Biochemist: Our target is the ribonuclease VapC from Actinomycetes: MIVVGDTSGLVAAFNPADEEHSRARAVLQEAALTVLSPLVLLEIEHVTTRNINRDAAYAVNDWLLAQERGGRIAIAEVTAEVLRVARQVQRRYAALKLDLTDATNVALAERYETADILTLDRRDFRAVAPLTAHDAFRVLPDDF

The starting design is a 93-residue minibinder: KKKKKKLKKELKKLKKEVKEFLKENRDFLFEEDDDDIKYDGVDLMFLGGALDNADDDDDDENEKIVKLAEEILEKLKPLVAAAKAKRAAKAKQ

Here is the predicted structure of the unmutated complex.
Amino acid sequence: MIVVGDTSGLVAAFNPADEEHSRARAVLQEAALTVLSPLVLLEIEHVTTRNINRDAAYAVNDWLLAQERGGRIAIAEVTAEVLRVARQVQRRYAALKLDLTDATNVALAERYETADILTLDRRDFRAVAPLTAHDAFRVLPDDF
Amino acid sequence: KKKKKKLKKELKKLKKEVKEFLKENRDFLFEEDDDDIKYDGVDLMFLGGALDNADDDDDDENEKIVKLAEEILEKLKPLVAAAKAKRAAKAKQ
Repeated sequence: MIVVGDTSGLVAAFNPADEEHSRARAVLQEAALTVLSPLVLLEIEHVTTRNINRDAAYAVNDWLLAQERGGRIAIAEVTAEVLRVARQVQRRYAALKLDLTDATNVALAERYETADILTLDRRDFRAVAPLTAHDAFRVLPDDF
Repeated sequence: KKKKKKLKKELKKLKKEVKEFLKENRDFLFEEDDDDIKYDGVDLMFLGGALDNADDDDDDENEKIVKLAEEILEKLKPLVAAAKAKRAAKAKQ
């Protein structure tokens, strides 16, 4: 399966002390490809620095780049075309007040033809329809 | 009270041991091709930070962090030692 990685899901997968760690880590291990945007990468660094320290954040950066070299992770390009799709999502779901990172994840899910999202933010991804032909997002690890 | 003092002693010891292990092996942990070493290396980095940030008043969280860090460190030690020995033997060919 191809999974789009969101900040909360990936942070859980990296932090052994997180209540969701084992379930989130299992998604990474089952996925043939995990896709994340540079926006998610930046948010992971911010959250990890705040909650742990800068060295742990750099270790995550190094780990993600090593998995990218091995072909298990893709760090997606976020072009103006991707951002225009993300803005359309933000406008369509204005009441949810989706941030650009969430909306970009929806756009990338379309680009990679998947409805699988690794996230702990269940509410927003249950409310947003995929841009593909899928009926709904599969919100992992919950829907696993 | 006796349990809390034992936990604080264990936390202090493990904090030092994890810090020293990471200092000696950090670059190796992320350059090694073994996925298990890479996953466990990231785990230990997070737990090392959690040990540094530990709140003396949160005994349940501290017990969890100590247990997890001990498990990962003891798993990593022989894996890293074996991988280093293999690299050193190959370099002498």

How does it sit on the target?

Structural biologist: Mostly along its second helix. The binder's Phe46 nestles among target residues including Phe14, Thr48, Ile52 and Val60, while its Tyr39 and Val42 meet target Trp63. From the flanking helices, binder Phe30 reaches target Ala59, and binder Lys64 and Leu68 lie against the target loop at Ala17. Every structure and effect here is computed, and none has been confirmed by experiment.

Biochemist: The first round puts glycine in place of Ala50 and asparagine in place of Leu68. What happens?

Structural biologist: The variant ranks lower, so the starting design remains the incumbent. Leu68 rested on target Pro16 and Ala17, and Ala50 grazed target Ile52. The variant cannot be placed reliably, so lost nonpolar contact or a floppier helix are only possible explanations.

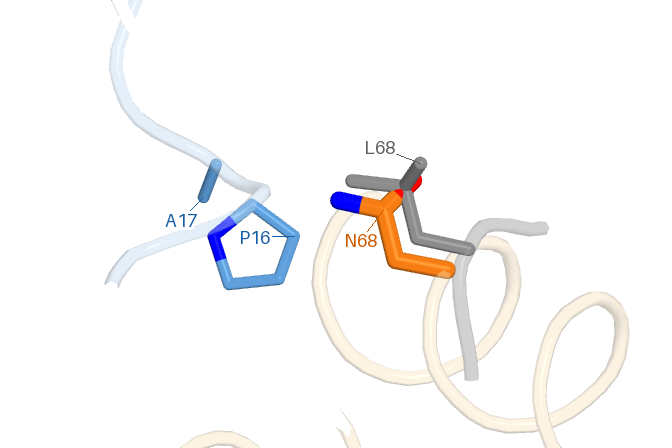
Asparagine (new side chain, orange) in place of Leu68 (old, gray), beside target Pro16 and Ala17 (blue). These views use one predicted model apiece and draw its polar contacts as dashes; the description keeps to bonds found in a majority of the models.

Biochemist: What about glutamine in place of Asp43 and histidine in place of Gly49?

Structural biologist: Predicted affinity rises sharply, and both edits carry forward. Position 43 trades a salt bridge with target Arg25 for a hydrogen bond to target His21. His49 reaches where glycine hardly could, lying against target Asn51 and Ile52 and hydrogen bonding to the Asn51 backbone. Binder Arg26 also gains a salt bridge to target Asp55. Neither edit can be credited alone.

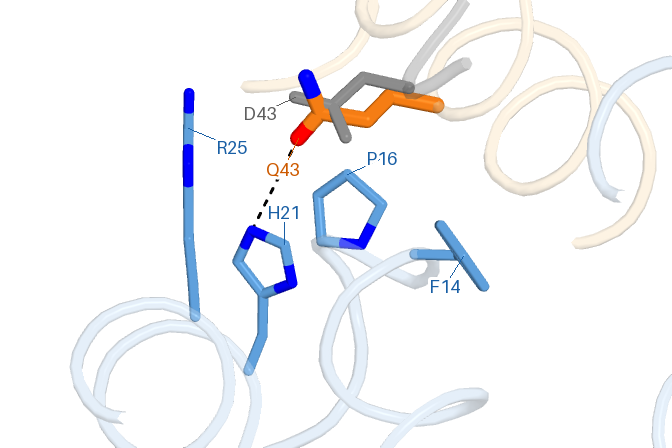
Glutamine in place of Asp43, with target Phe14, Pro16, His21 and Arg25.

Biochemist: And leucine in place of Tyr39, with glycine in place of Gln43?

Structural biologist: That ranks far below the incumbent. Leucine still meets target Phe14, Arg25 and Trp63, but cannot make tyrosine's hydrogen bonds to target Arg25 and the Ala13 backbone. Glycine gives up the bond to target His21 and may also loosen the helix.

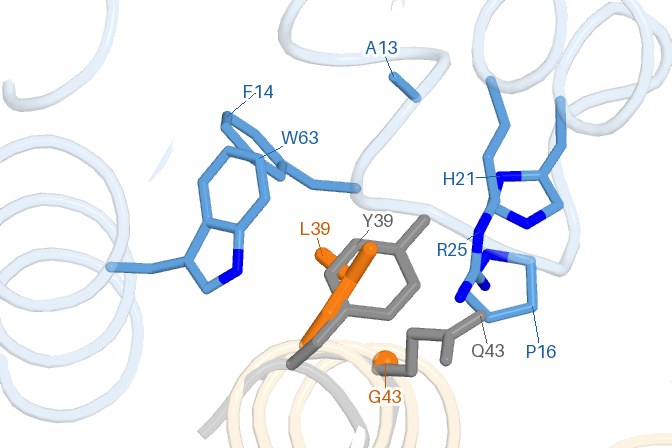
Leucine in place of Tyr39 and glycine in place of Gln43, near target Ala13, His21, Arg25 and Trp63.

Biochemist: How does leucine in place of Asp35 fare?

Structural biologist: It is predicted to strengthen binding, and joins the incumbent. Aspartate only brushed the target helix around Ala66, whereas leucine settles against that alanine. A nonpolar side chain probably suits its methyl group better than a charged one.

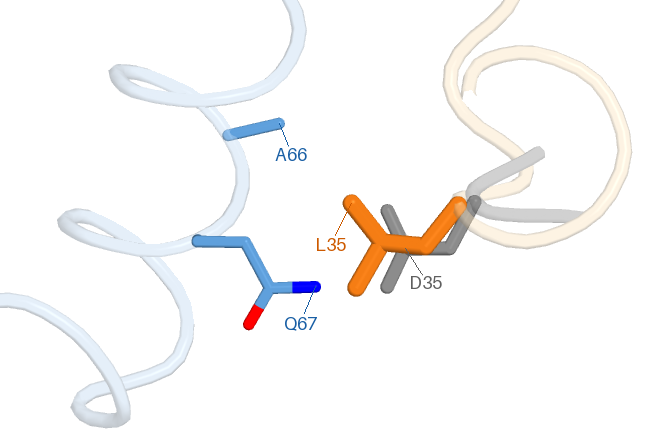
Leucine in place of Asp35, beside target Ala66 and Gln67.

Biochemist: What comes of leucine in place of Phe30 and leucine in place of Glu61?

Structural biologist: Predicted affinity falls, and neither is kept. Leu30 retains target Asp55 and Ala59 but misses Tyr58, which the larger ring reached. Position 61 only skims target Ala17 either way, while binder Lys64 loses its hold on that residue.

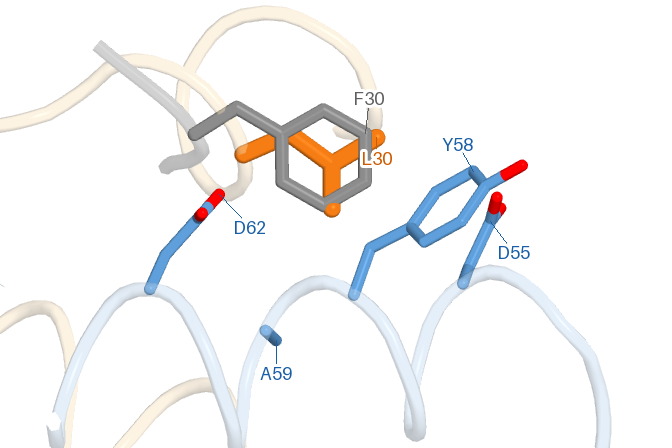
Leucine in place of Phe30, with target Asp55, Tyr58, Ala59 and Asp62.

Biochemist: Next is tryptophan in place of Tyr39, with arginine in place of Lys64.

Structural biologist: The pair is computed to be unfavorable. Tryptophan keeps tyrosine's packing partners but loses the hydrogen bond to the target's Ala13 backbone. Arginine bonds to the backbone of target Pro16 instead of Ala17, and binder Gln43 loses its bond to target His21. The bulkier side chains may disturb these polar contacts.

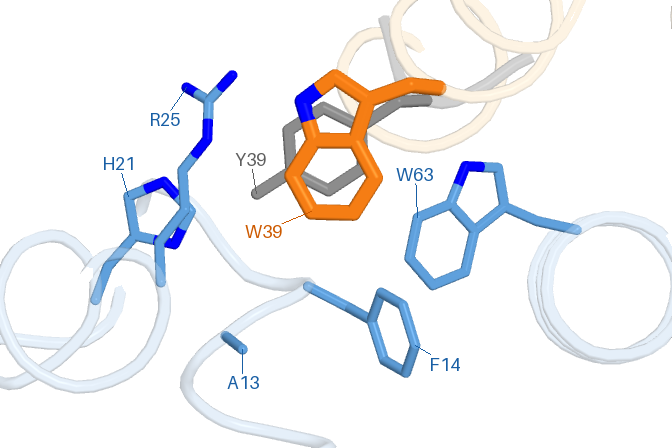
Tryptophan in place of Tyr39, among target Ala13, Phe14, Arg25 and Trp63.

Biochemist: What about isoleucine in place of Phe46 and methionine in place of Leu68?

Structural biologist: Predicted affinity falls steeply. Isoleucine no longer reaches target Thr48 and Val60, suggesting that it underfills the ring's site. Met68 picks up target Ala17, but binder Lys64 lets go of it, so either edit could contribute.

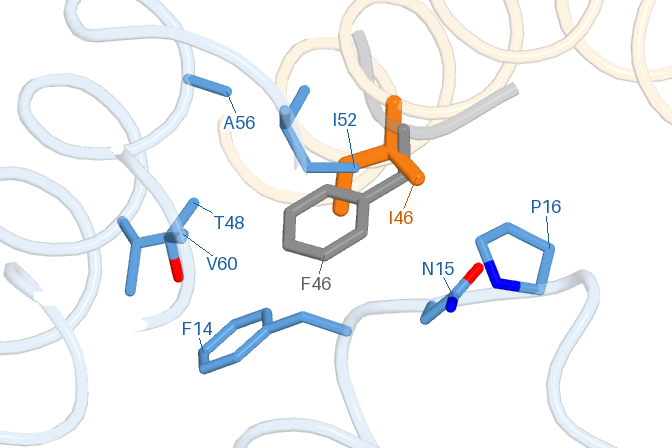
Isoleucine in place of Phe46, among target Phe14, Thr48, Ile52 and Val60.

Biochemist: And lysine in place of Arg26?

Structural biologist: The ranking is essentially unchanged, and arginine stays. Both side chains lie against target Asp55 and form a salt bridge with it, so either positive group seems to serve.

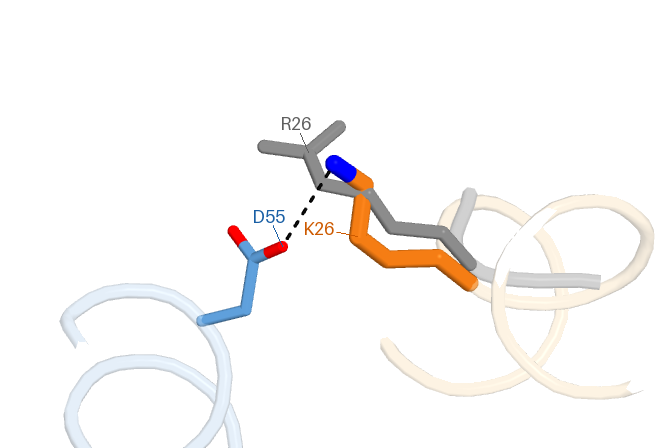
Lysine in place of Arg26, beside target Asp55.

Biochemist: This round has arginine in place of Val42 and histidine in place of Phe46.

Structural biologist: The predicted effect is strongly negative. Both original residues touched target Phe14 and Val60, in a largely nonpolar patch. The variant has no dependable pose, but burying a charge and a polar ring there would plausibly be costly.

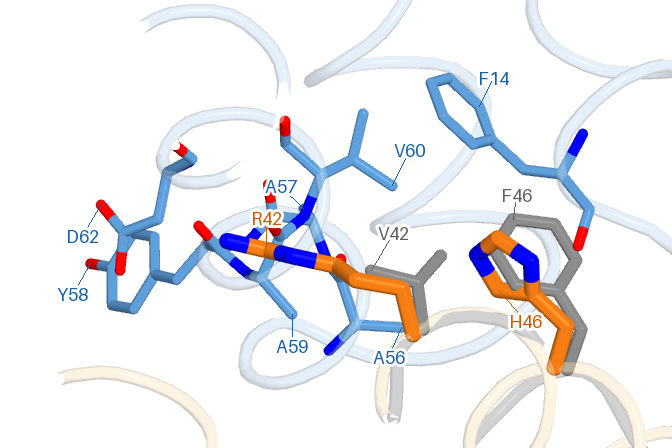
Arginine in place of Val42 and histidine in place of Phe46, laid onto the earlier design's pose near target Phe14, Ala59 and Val60.

Biochemist: How about isoleucine in place of Leu47 and glycine in place of His49?

Structural biologist: Together they are predicted to weaken binding. Position 47 keeps its contact with target Pro16, but glycine loses the backbone hydrogen bond to target Asn51 and scarcely reaches Ile52. That fits a useful role for histidine, without isolating it.

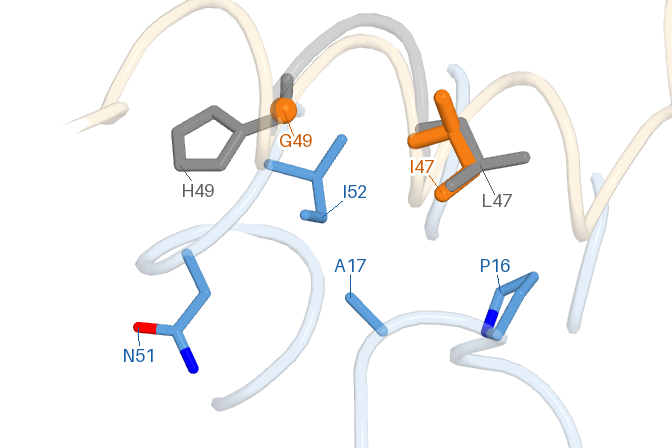
Isoleucine in place of Leu47 and glycine in place of His49, with target Pro16, Ala17, Asn51 and Ile52.

Biochemist: And histidine in place of Met45, with tyrosine in place of Ile72?

Structural biologist: That variant ranks lower. Methionine covered target Ala56 and Ala59, while histidine leaves Ala59 for Asp55. Tyr72 gains firmer contact with target Pro16, yet binder Phe46 slips off target Val60. A flexible nonpolar chain may suit those alanines better.

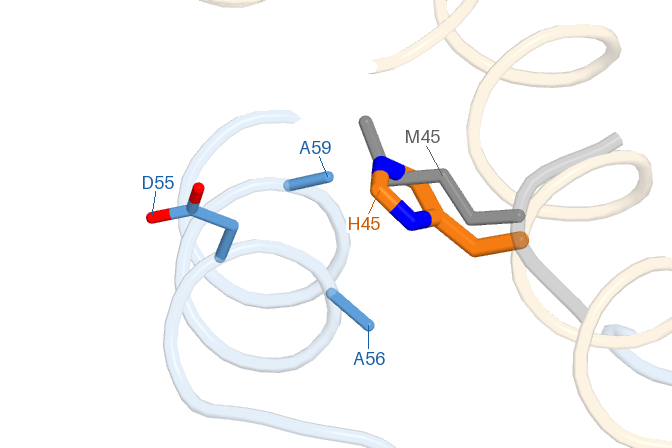
Histidine in place of Met45, beside target Asp55, Ala56 and Ala59.

Biochemist: What follows from glutamine in place of Tyr39 and serine in place of Leu47?

Structural biologist: A large fall in predicted affinity. Gln39 keeps target Trp63 but loses Phe14, Arg25 and the bond to the Ala13 backbone. Serine hardly reaches target Pro16. Both edits shrink the nonpolar surface on offer, which probably matters.

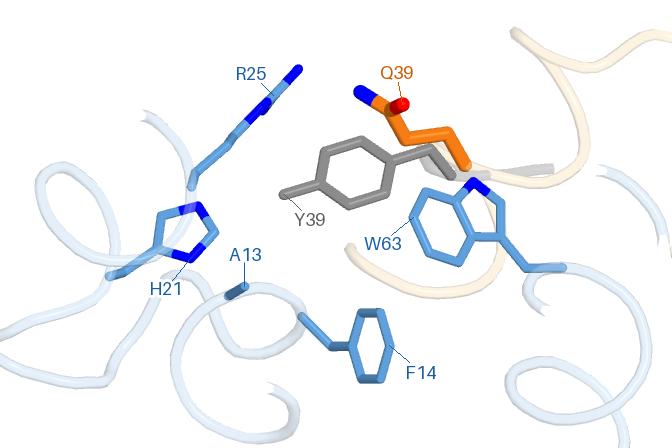
Glutamine in place of Tyr39, with target Ala13, Phe14, Arg25 and Trp63.

Biochemist: Now tryptophan in place of Tyr39 comes with glutamine in place of Phe46.

Structural biologist: This is computed to be highly unfavorable. Tryptophan again lacks the bond to target Ala13, and glutamine, like isoleucine before it, misses target Thr48 and Val60. The pattern suggests that position 46 needs a large nonpolar ring, though these edits all come in pairs.

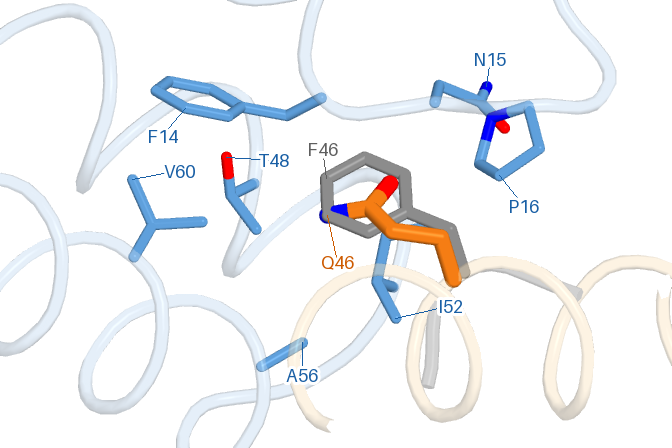
Glutamine in place of Phe46, among target Phe14, Thr48, Ile52 and Val60.

Biochemist: What about isoleucine in place of Val42 and tyrosine in place of Ala50?

Structural biologist: The predicted effect is positive, making this the incumbent. Isoleucine keeps valine's partners and adds target Trp63. Where alanine had no consistent contact, Tyr50 lies against target Asn15, Ala17 and Ile52 and hydrogen bonds to Asn15. Binder His49 adds a bond to the target's Ile52 backbone. Both edits may fill spare room, although binder Phe46 loses touch with target Val60.

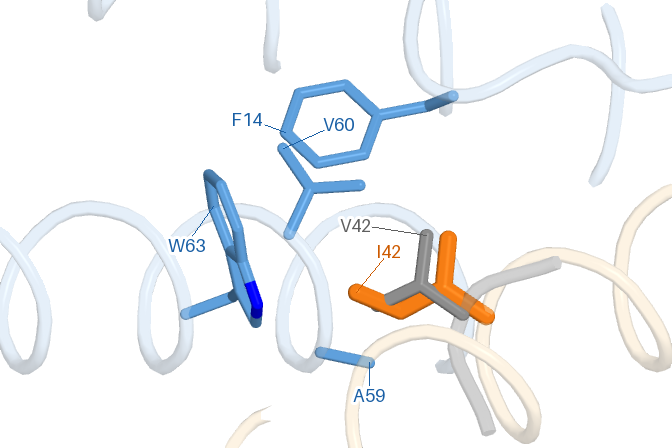
Isoleucine in place of Val42, with target Phe14, Ala59, Val60 and Trp63.

Biochemist: And tyrosine in place of Arg26, with leucine in place of Ile42?

Structural biologist: Predicted affinity falls. Tyrosine hydrogen bonds to target Asp55 but cannot form the salt bridge. Leucine touches the same residues as isoleucine, while binder Tyr39 loses target Phe14. The lost charge, the altered shape or both could be responsible.

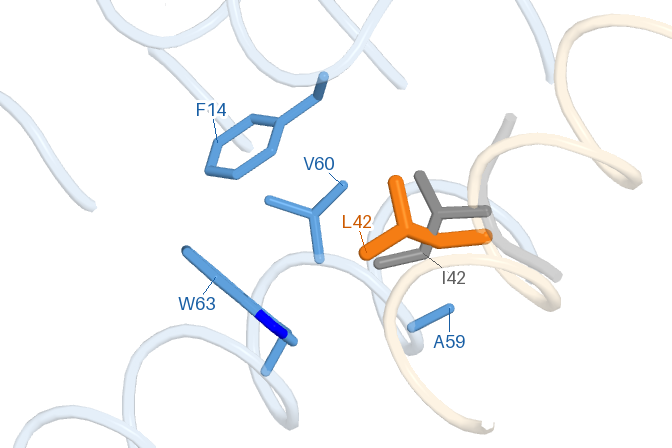
Leucine in place of Ile42, with target Phe14, Ala59, Val60 and Trp63.

Biochemist: How do alanine in place of Met45 and arginine in place of Lys64 fare?

Structural biologist: They rank far lower. Alanine touches target Ile52 but abandons Ala56 and Ala59, and binder Ile42 loses target Trp63. Arginine bonds to the target backbone at Pro16 and Ala17 without lysine's packing. Removing methionine may leave a gap, but arginine's share is unresolved.

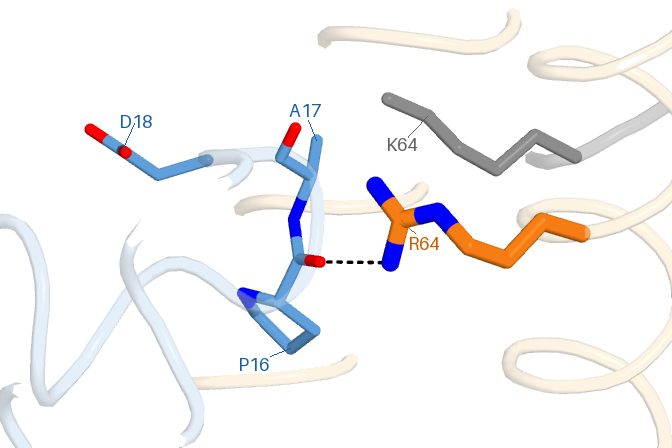
Arginine in place of Lys64, beside target Pro16, Ala17 and Asp18.

Biochemist: What about leucine in place of Gly48?

Structural biologist: It is predicted to weaken binding, so glycine stays. Neither residue makes lasting contact with the target. Neighboring binder His49 loses its bond to the target's Ile52 backbone, but the contacts offer no direct explanation.

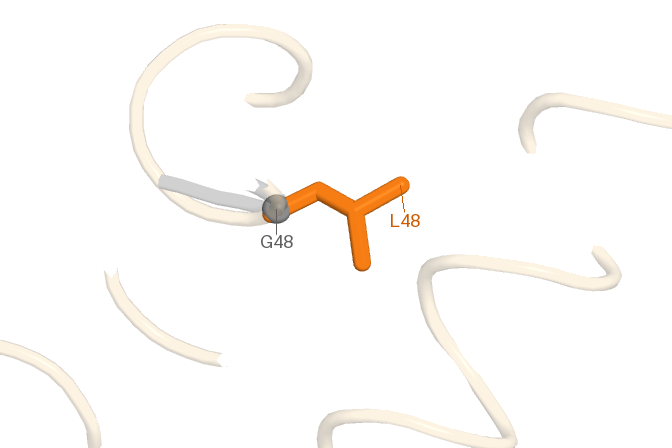
Leucine in place of Gly48, with no target residue close enough to be drawn.

Biochemist: Which design is best overall?

Structural biologist: The incumbent carrying Leu35, Ile42, Gln43, His49 and Tyr50, which ranks far higher than the start and has a confidently predicted interface. Its sequence is: KKKKKKLKKELKKLKKEVKEFLKENRDFLFEEDDLDIKYDGIQLMFLGHYLDNADDDDDDENEKIVKLAEEILEKLKPLVAAAKAKRAAKAKQ

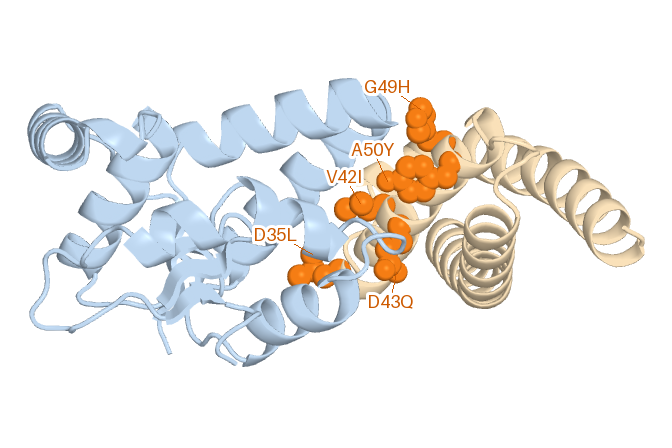
The whole final complex, with the target pale blue, the binder pale orange and side chains that differ from the start as orange spheres.

Biochemist: So what does this target want from a binder?

Structural biologist: The predictions favor a helix with a nonpolar center: phenylalanine at 46 against target Phe14, Thr48 and Ile52, isoleucine at 42 reaching target Trp63, and methionine at 45 over target Ala56 and Ala59. Leucine at 35 extends that surface to target Ala66, and is the only gain traced to a single edit.

Around that center, they favor side chains that both pack and hydrogen bond: Tyr39 to target Ala13, Gln43 to target His21, His49 to target Asn51 and Ile52, and Tyr50 to target Asn15. On the flanks, they favor a positive charge at 26 for target Asp55, an aromatic ring at 30 for target Tyr58, and lysine at 64 for target Ala17.

Since most edits are paired, these preferences are largely inferences. Still, the predictions argue against putting charged or polar residues in the center, replacing Tyr39 or Phe46, trimming contact residues to very small ones, and adding leucine's bulk at 48.